User: The target is a bacterial UPF0033 domain-containing protein: MDFEIDRTLDARGLSCPMPAVKTALAFEEMGIGEVIEVLTDDPVSKKDLPVWAEATGNKLLGIKEEEKTIKIYLRKA
The starting binder is a nanobody: DVQLVESGGGLVQPGGSLRLSCAASGFTFSGYPMGWFRQAPGKEREFIGAIDGSGRKTYYAVSEKGRFTISRDNSKNTLYLQMNSLRPEDTAVYYCAAVPVFSSPSGEGLFDYWGQGTLVTVSS

Backbone model:
Amino acid sequence: MDFEIDRTLDARGLSCPMPAVKTALAFEEMGIGEVIEVLTDDPVSKKDLPVWAEATGNKLLGIKEEEKTIKIYLRKA
Amino acid sequence: DVQLVESGGGLVQPGGSLRLSCAASGFTFSGYPMGWFRQAPGKEREFIGAIDGSGRKTYYAVSEKGRFTISRDNSKNTLYLQMNSLRPEDTAVYYCAAVPVFSSPSGEGLFDYWGQGTLVTVSS
């Protein structure tokens, strides 16, 4: 990972659509260029968050999966 | 203690309108993101929309586009849902919820993200 993480959003224990809803709300509190690490255990988020990021003009930086945790990295553009 | 209390539900005919209210207490409502959800019988709880702490930005589920409006009055610690053009499939228990993103409410305790709900029935 060639970026620094500015914010961490813990959305584990939440199912669709809550990880995406919380991510959108978190972006309102972020500055342009900031990177958020979204933690989820909902596999639907692996598809939903990248789609949301592209649709809103933001960037997917990567996805890591460790045990039951999915880490999704997005940049506010 | 955190409390979220929904009101304004009832029986309404198809095509009608209702305005739901959510009275909040026990935390600093001003600046706290909020959301509306609903649960129809036998279905999972469904997201309707959310509003940021200032009330300037709203997000709606795609299926509710154009019919529902979320607003808030931070001076009254109250969240609102205006529902127009109601259909029988909108029949559900409607819940407001606090939607924390980065910081916990004052006190760091867990609180119920949901109110008790208010029933909306859309039927002829």
Where do they meet?

Advisor: Mostly along a target helix. With sequential numbering rather than an antibody scheme, the binder's framework residues Phe37 and Phe47 cover target Pro17, Met18 and Val21. Pro33 in CDR1 rests on target Leu25, while CDR2 faces Ala24 and Glu28. CDR3 lies over target Lys22, Leu25, Ala26 and Glu29, reaching Arg7 and Thr8 on a strand. All structures and outcomes here are computed predictions, untested by experiment.

User: Is Tyr59→Leu with Val101→Gly a favourable change for binding?

Advisor: No, it is predicted to be unfavourable, so the start remains the current lead. There, Tyr59 in CDR2 touches target Ala24, and Val101 in CDR3 sits against target Leu25 and Ala26. The mutant cannot be placed reliably. Smaller side chains may lose packing, but neither mutation can be blamed alone.

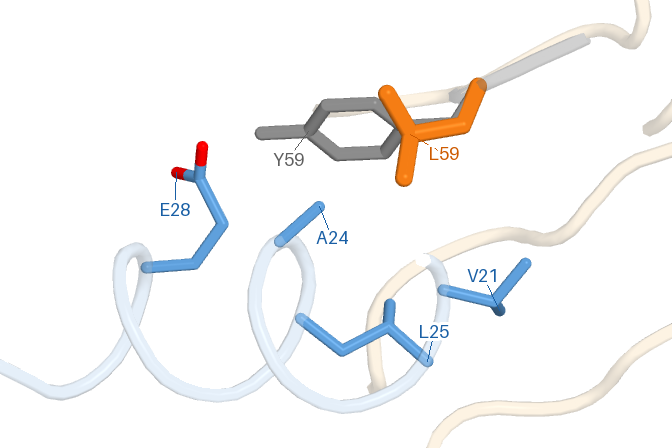
Tyr59→Leu laid onto the earlier pose, with the old side chain gray, the new one orange, and target Val21, Ala24, Leu25 and Glu28 blue. Here and below, any dashes link polar atoms that lie close in one sampled model; the discussion ignores those that don't recur across predictions.

User: What's the verdict on Asp52→Ser with Ser103→Arg?

Advisor: Favourable: predicted binding improves, and this becomes the current lead. Asp52 in CDR2 holds a negative charge near target Glu28, whereas neutral serine packs against it. Position 103 in CDR3 makes no lasting contact before or after. Relief of repulsion is a plausible cause, though the mutations are not separated.

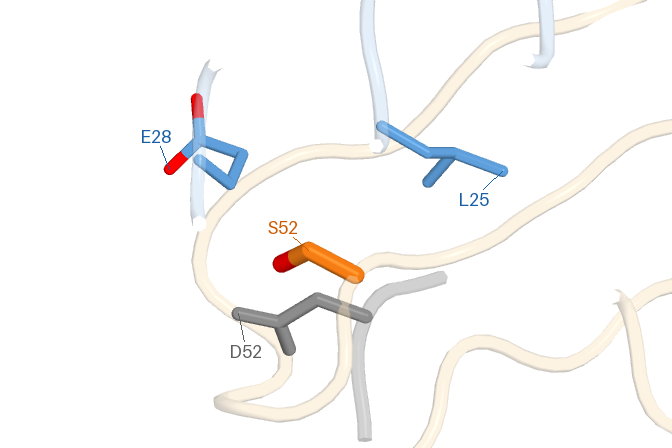
Asp52→Ser beside target Leu25 and Glu28.

User: Is the Val101→Tyr mutant a stronger binder than the current lead?

Advisor: No, it is predicted to be far weaker, so valine stays. Valine fits against target Leu25 and Ala26, while tyrosine leaves the binding arrangement uncertain. Its ring may be too bulky for this spot on the helix.

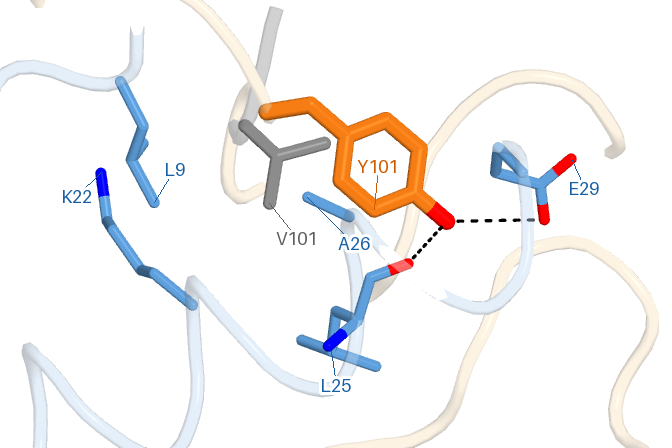
Val101→Tyr among target Leu9, Lys22, Leu25, Ala26 and Glu29.

User: Is Ser52→Thr with Gly109→Arg an upgrade over the current lead?

Advisor: Yes, it's a predicted upgrade, and both carry forward. Threonine keeps serine's contact with target Glu28 while adding a methyl group, and binder Lys57 gains a salt bridge to that glutamate. Position 109 in CDR3 has no steady contact either way, so it is unclear which mutation helps.

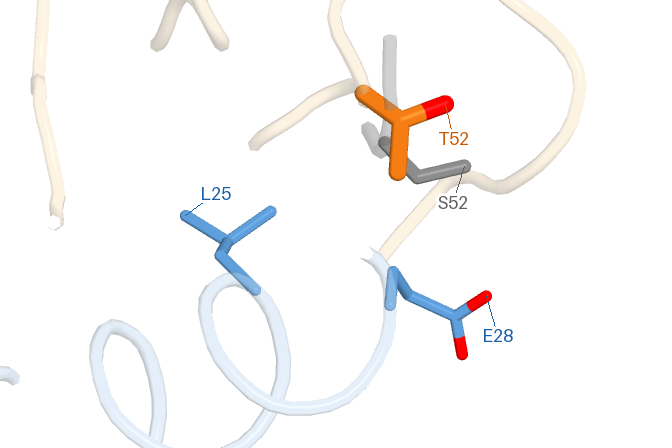
Ser52→Thr beside target Leu25 and Glu28.

User: True or false: Pro33→Tyr would impair recognition of the target?

Advisor: True; predicted recognition is badly impaired, and proline stays. Pro33 lies against target Leu25, and the mutant has no dependable placement. A large ring may crowd the helix, or CDR1 may need proline's rigidity.

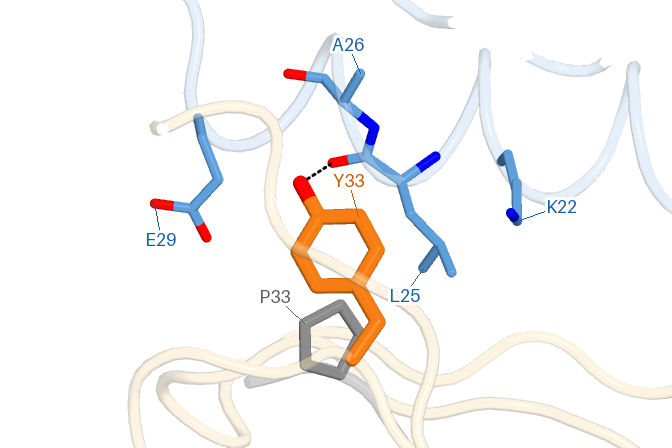
Pro33→Tyr with target Lys22, Leu25, Ala26 and Glu29.

User: Is the binder worse after Val99→Glu?

Advisor: Yes, it is expected to bind far worse, and the mutation is dropped. Val99 in CDR3 only grazes target Lys22 and Leu25. Glutamate could in principle pair with that lysine, but no convincing complex emerges. Burying a charge here probably costs too much.

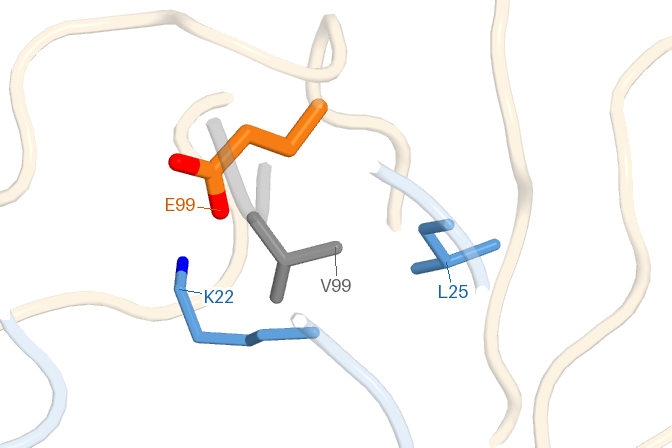
Val99→Glu near target Lys22 and Leu25.

User: Is Lys57→Tyr with Val101→Gln a favourable change?

Advisor: No, the prediction is strongly unfavourable, and neither is kept. Lys57 in CDR2 forms a salt bridge with target Glu28, and Val101 now touches target Lys22, Leu25 and Ala26. The mutant's placement is uncertain. Removing the charge or putting a polar amide into that packing could each hurt.

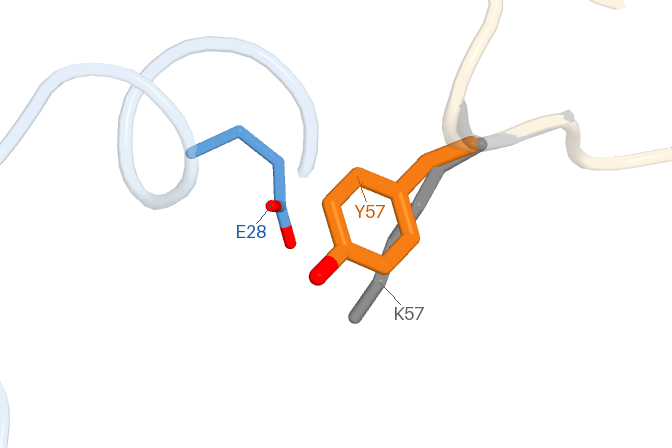
Lys57→Tyr laid onto the earlier pose, beside target Glu28.

User: What's the verdict on Ala50→Phe with Thr52→Tyr?

Advisor: Unfavourable, with much weaker predicted binding, so the current lead stands. In CDR2, Ala50 meets target Leu25 and Thr52 meets target Glu28. With aromatic rings at both, the binder finds no reliable fit, suggesting too little room for at least one.

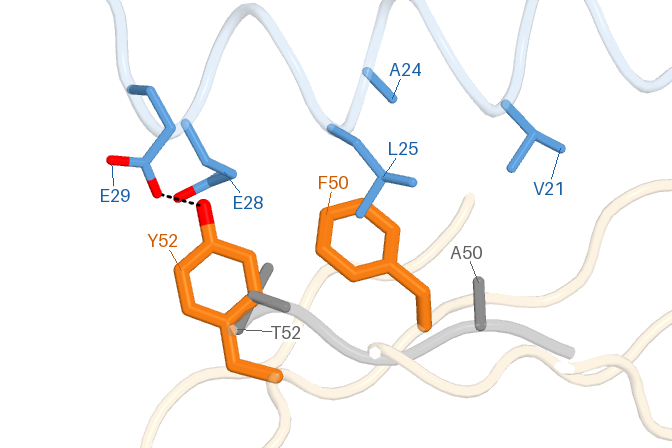
Ala50→Phe and Thr52→Tyr with target Val21, Ala24, Leu25, Glu28 and Glu29.

User: Is the Val99→Leu mutant a stronger binder than the current lead?

Advisor: Yes, it is predicted to be far stronger and becomes the current lead. Where valine only brushes target Lys22 and Leu25, leucine packs against target Met18. Its extra length probably lets it reach that hydrophobic partner. Binder Arg109 also gains a hydrogen bond to the backbone of target Asp10.

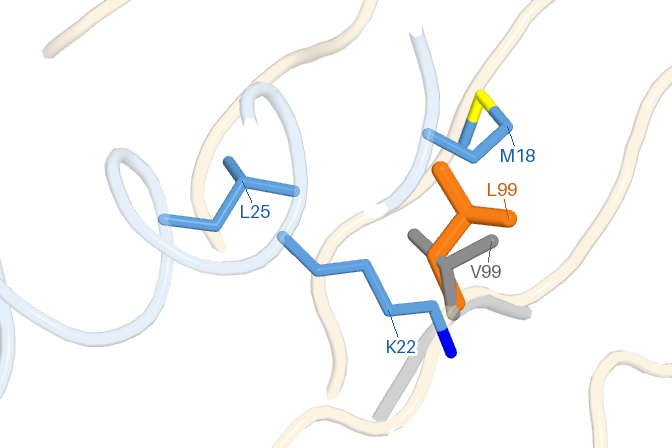
Val99→Leu with target Met18, Lys22 and Leu25.

User: Is Pro33→Ala with Arg109→Tyr an upgrade?

Advisor: No, it's a large predicted downgrade, and both are dropped. In the current lead, Arg109 forms a salt bridge with target Asp10 and hydrogen bonds to the backbone of Asp10 and Arg12, despite Arg12's like charge. Tyrosine merely skims Asp10. Ala33 still touches target Leu25, but binder Leu99 loses target Met18 and binder Val101 loses target Lys22. The missing arginine looks costly, though alanine may contribute.

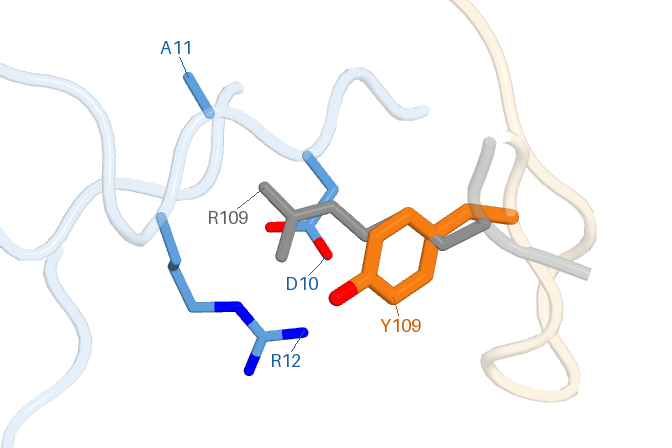
Arg109→Tyr beside target Asp10, Ala11 and Arg12.

User: True or false: Thr52→Ser with Arg103→Pro would impair recognition?

Advisor: True; modelled recognition falls sharply, so neither is kept. Thr52 rests on target Glu28, and Arg103 now forms a salt bridge with target Asp10, close to Arg12. The mutant cannot be positioned with confidence. Since an earlier lead tolerates Ser52, proline is the likelier cause, removing a charge and perhaps distorting CDR3.

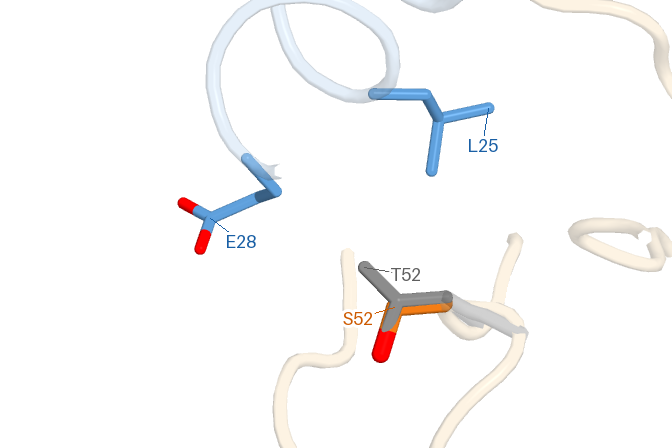
Thr52→Ser laid onto the earlier pose, near target Leu25 and Glu28.

User: Is the binder worse after Lys57→Val with Val101→Leu?

Advisor: No, it is predicted to bind about the same, and the current lead stays. Val57 touches target Glu28 as lysine does. Leu101 keeps valine's contacts with target Lys22 and Ala26 and adds Leu9 and Leu25, but binder Phe102 loses target Glu29. Gains and losses may cancel.

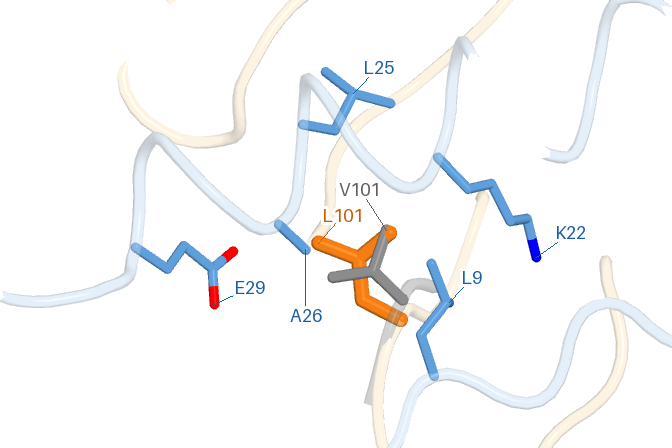
Val101→Leu among target Leu9, Lys22, Leu25, Ala26 and Glu29.

User: Is Lys57→Arg a favourable change?

Advisor: It is predicted to be neutral, so lysine stays. In the current lead, Lys57 lies against target Glu28 without a salt bridge, and arginine adds one. That brings no evident benefit, perhaps because water competes for both charges.

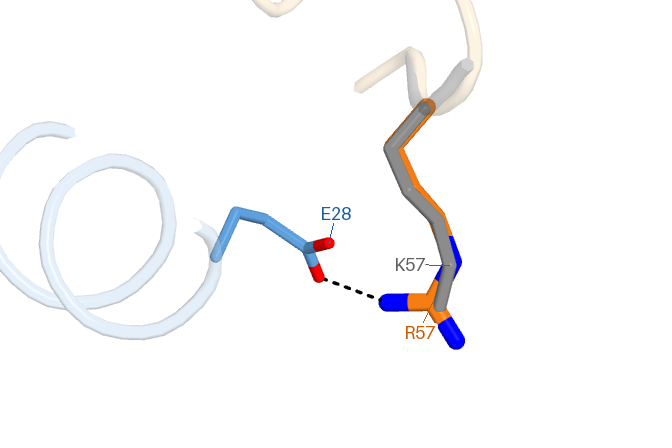
Lys57→Arg beside target Glu28.

User: What's the verdict on Tyr59→Ala?

Advisor: Unfavourable, with weaker predicted binding, so tyrosine stays. Tyr59 now covers target Ala24 and Leu25 and hydrogen bonds to Glu28, whereas alanine makes no lasting contact. A ring tipped with a hydroxyl seems to suit this partly hydrophobic, partly acidic patch.

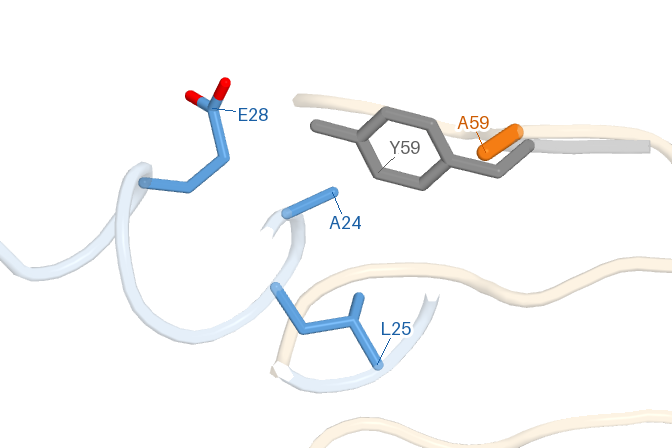
Tyr59→Ala with target Ala24, Leu25 and Glu28.

User: Is the Val101→Gly mutant a stronger binder than the current lead?

Advisor: No, its computed binding is far weaker, and valine is retained. Glycine gives up valine's packing against target Lys22 and Ala26, and neighbouring binder Phe102 loses target Glu29. Valine probably both fills space and steadies the loop.

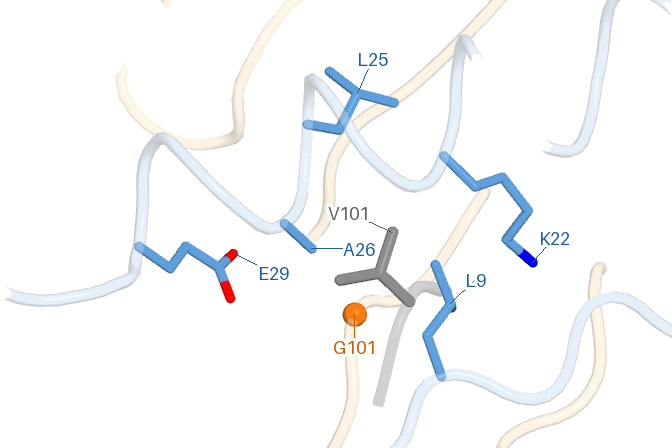
Val101→Gly among target Leu9, Lys22, Leu25, Ala26 and Glu29.

User: Is Tyr59→Ala with Leu99→Phe an upgrade?

Advisor: No, it's a steep predicted downgrade, and neither carries forward. Tyr59 engages target Ala24, Leu25 and Glu28, and Leu99 meets target Met18, but the mutant yields no trustworthy complex. Tyr59→Ala alone does less harm, so phenylalanine probably adds a penalty, perhaps through crowding.

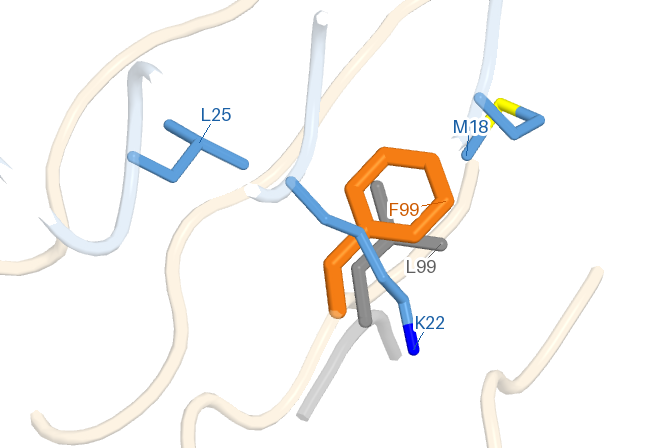
Leu99→Phe with target Met18, Lys22 and Leu25.

User: True or false: Leu99→Asp with Arg103→Gln would impair recognition?

Advisor: True; predicted recognition is much poorer, and the current lead stands. Asp99 trades packing on target Met18 for a salt bridge with Lys22, while Gln103 loses the bridge to target Asp10. Binder Tyr59 loses its hydrogen bond to target Glu28. Target Lys22 also loses its hydrogen bond with binder Pro100 and its packing with Val101. The new charge pair apparently cannot compensate, though the blame cannot be divided between the mutations.

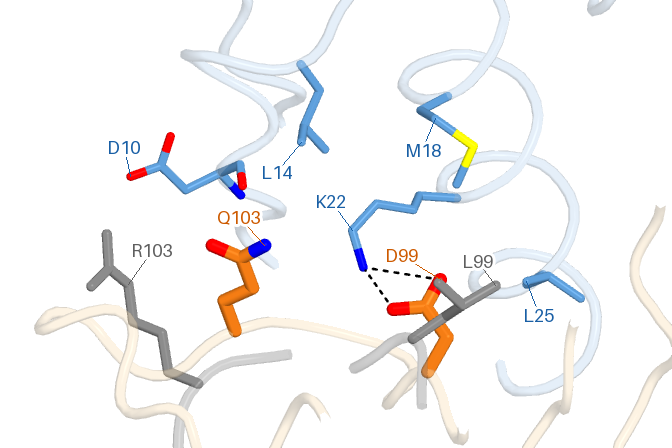
Leu99→Asp and Arg103→Gln with target Asp10, Leu14, Met18, Lys22 and Leu25.

User: Which design comes out best overall?

Advisor: The one carrying Asp52→Thr, Val99→Leu, Ser103→Arg and Gly109→Arg, which has a confidently modelled interface and is predicted to bind far better than the start.
Its sequence is: DVQLVESGGGLVQPGGSLRLSCAASGFTFSGYPMGWFRQAPGKEREFIGAITGSGRKTYYAVSEKGRFTISRDNSKNTLYLQMNSLRPEDTAVYYCAALPVFRSPSGERLFDYWGQGTLVTVSS

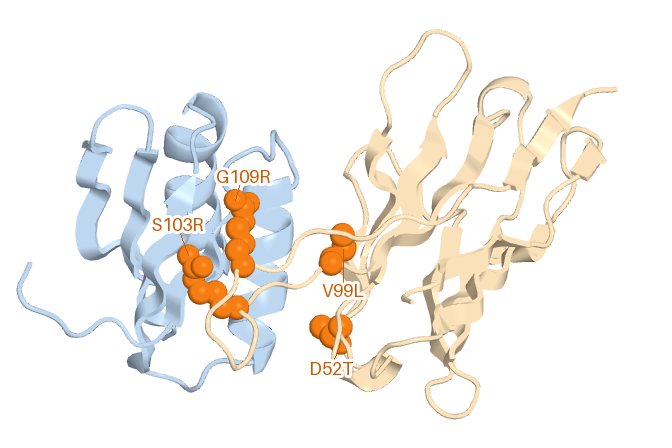
The final complex, with the target pale blue, the binder pale orange, and side chains that differ from the start as orange spheres.

User: What does this target want from a binder?

Advisor: The predictions favour close hydrophobic packing along the helix. Leucine at binder position 99, reaching target Met18, is the clearest single gain. Position 101 suits a medium aliphatic side chain, valine or apparently leucine. Binder Pro33 and Ala50 sit compactly on target Leu25, and Tyr59 combines packing with a hydrogen bond to target Glu28. Binder Phe37, Phe47 and Phe102 add packing, and Pro100 and Asp112 hold target Lys22, though no mutant tests these.

Around that core, the predictions favour a small neutral residue such as threonine at 52, facing target Glu28, and arginines at 103 and 109, facing target Asp10. These preferences all rest on paired mutations. Position 57 seems more tolerant.

They argue against acidic residues at 52 or 99, glycine at 101, a shortened side chain at 59, and aromatic rings at 33, 101, probably 99, or 50 and 52 together. An added salt bridge is no guarantee of better predicted binding, especially where it replaces hydrophobic packing.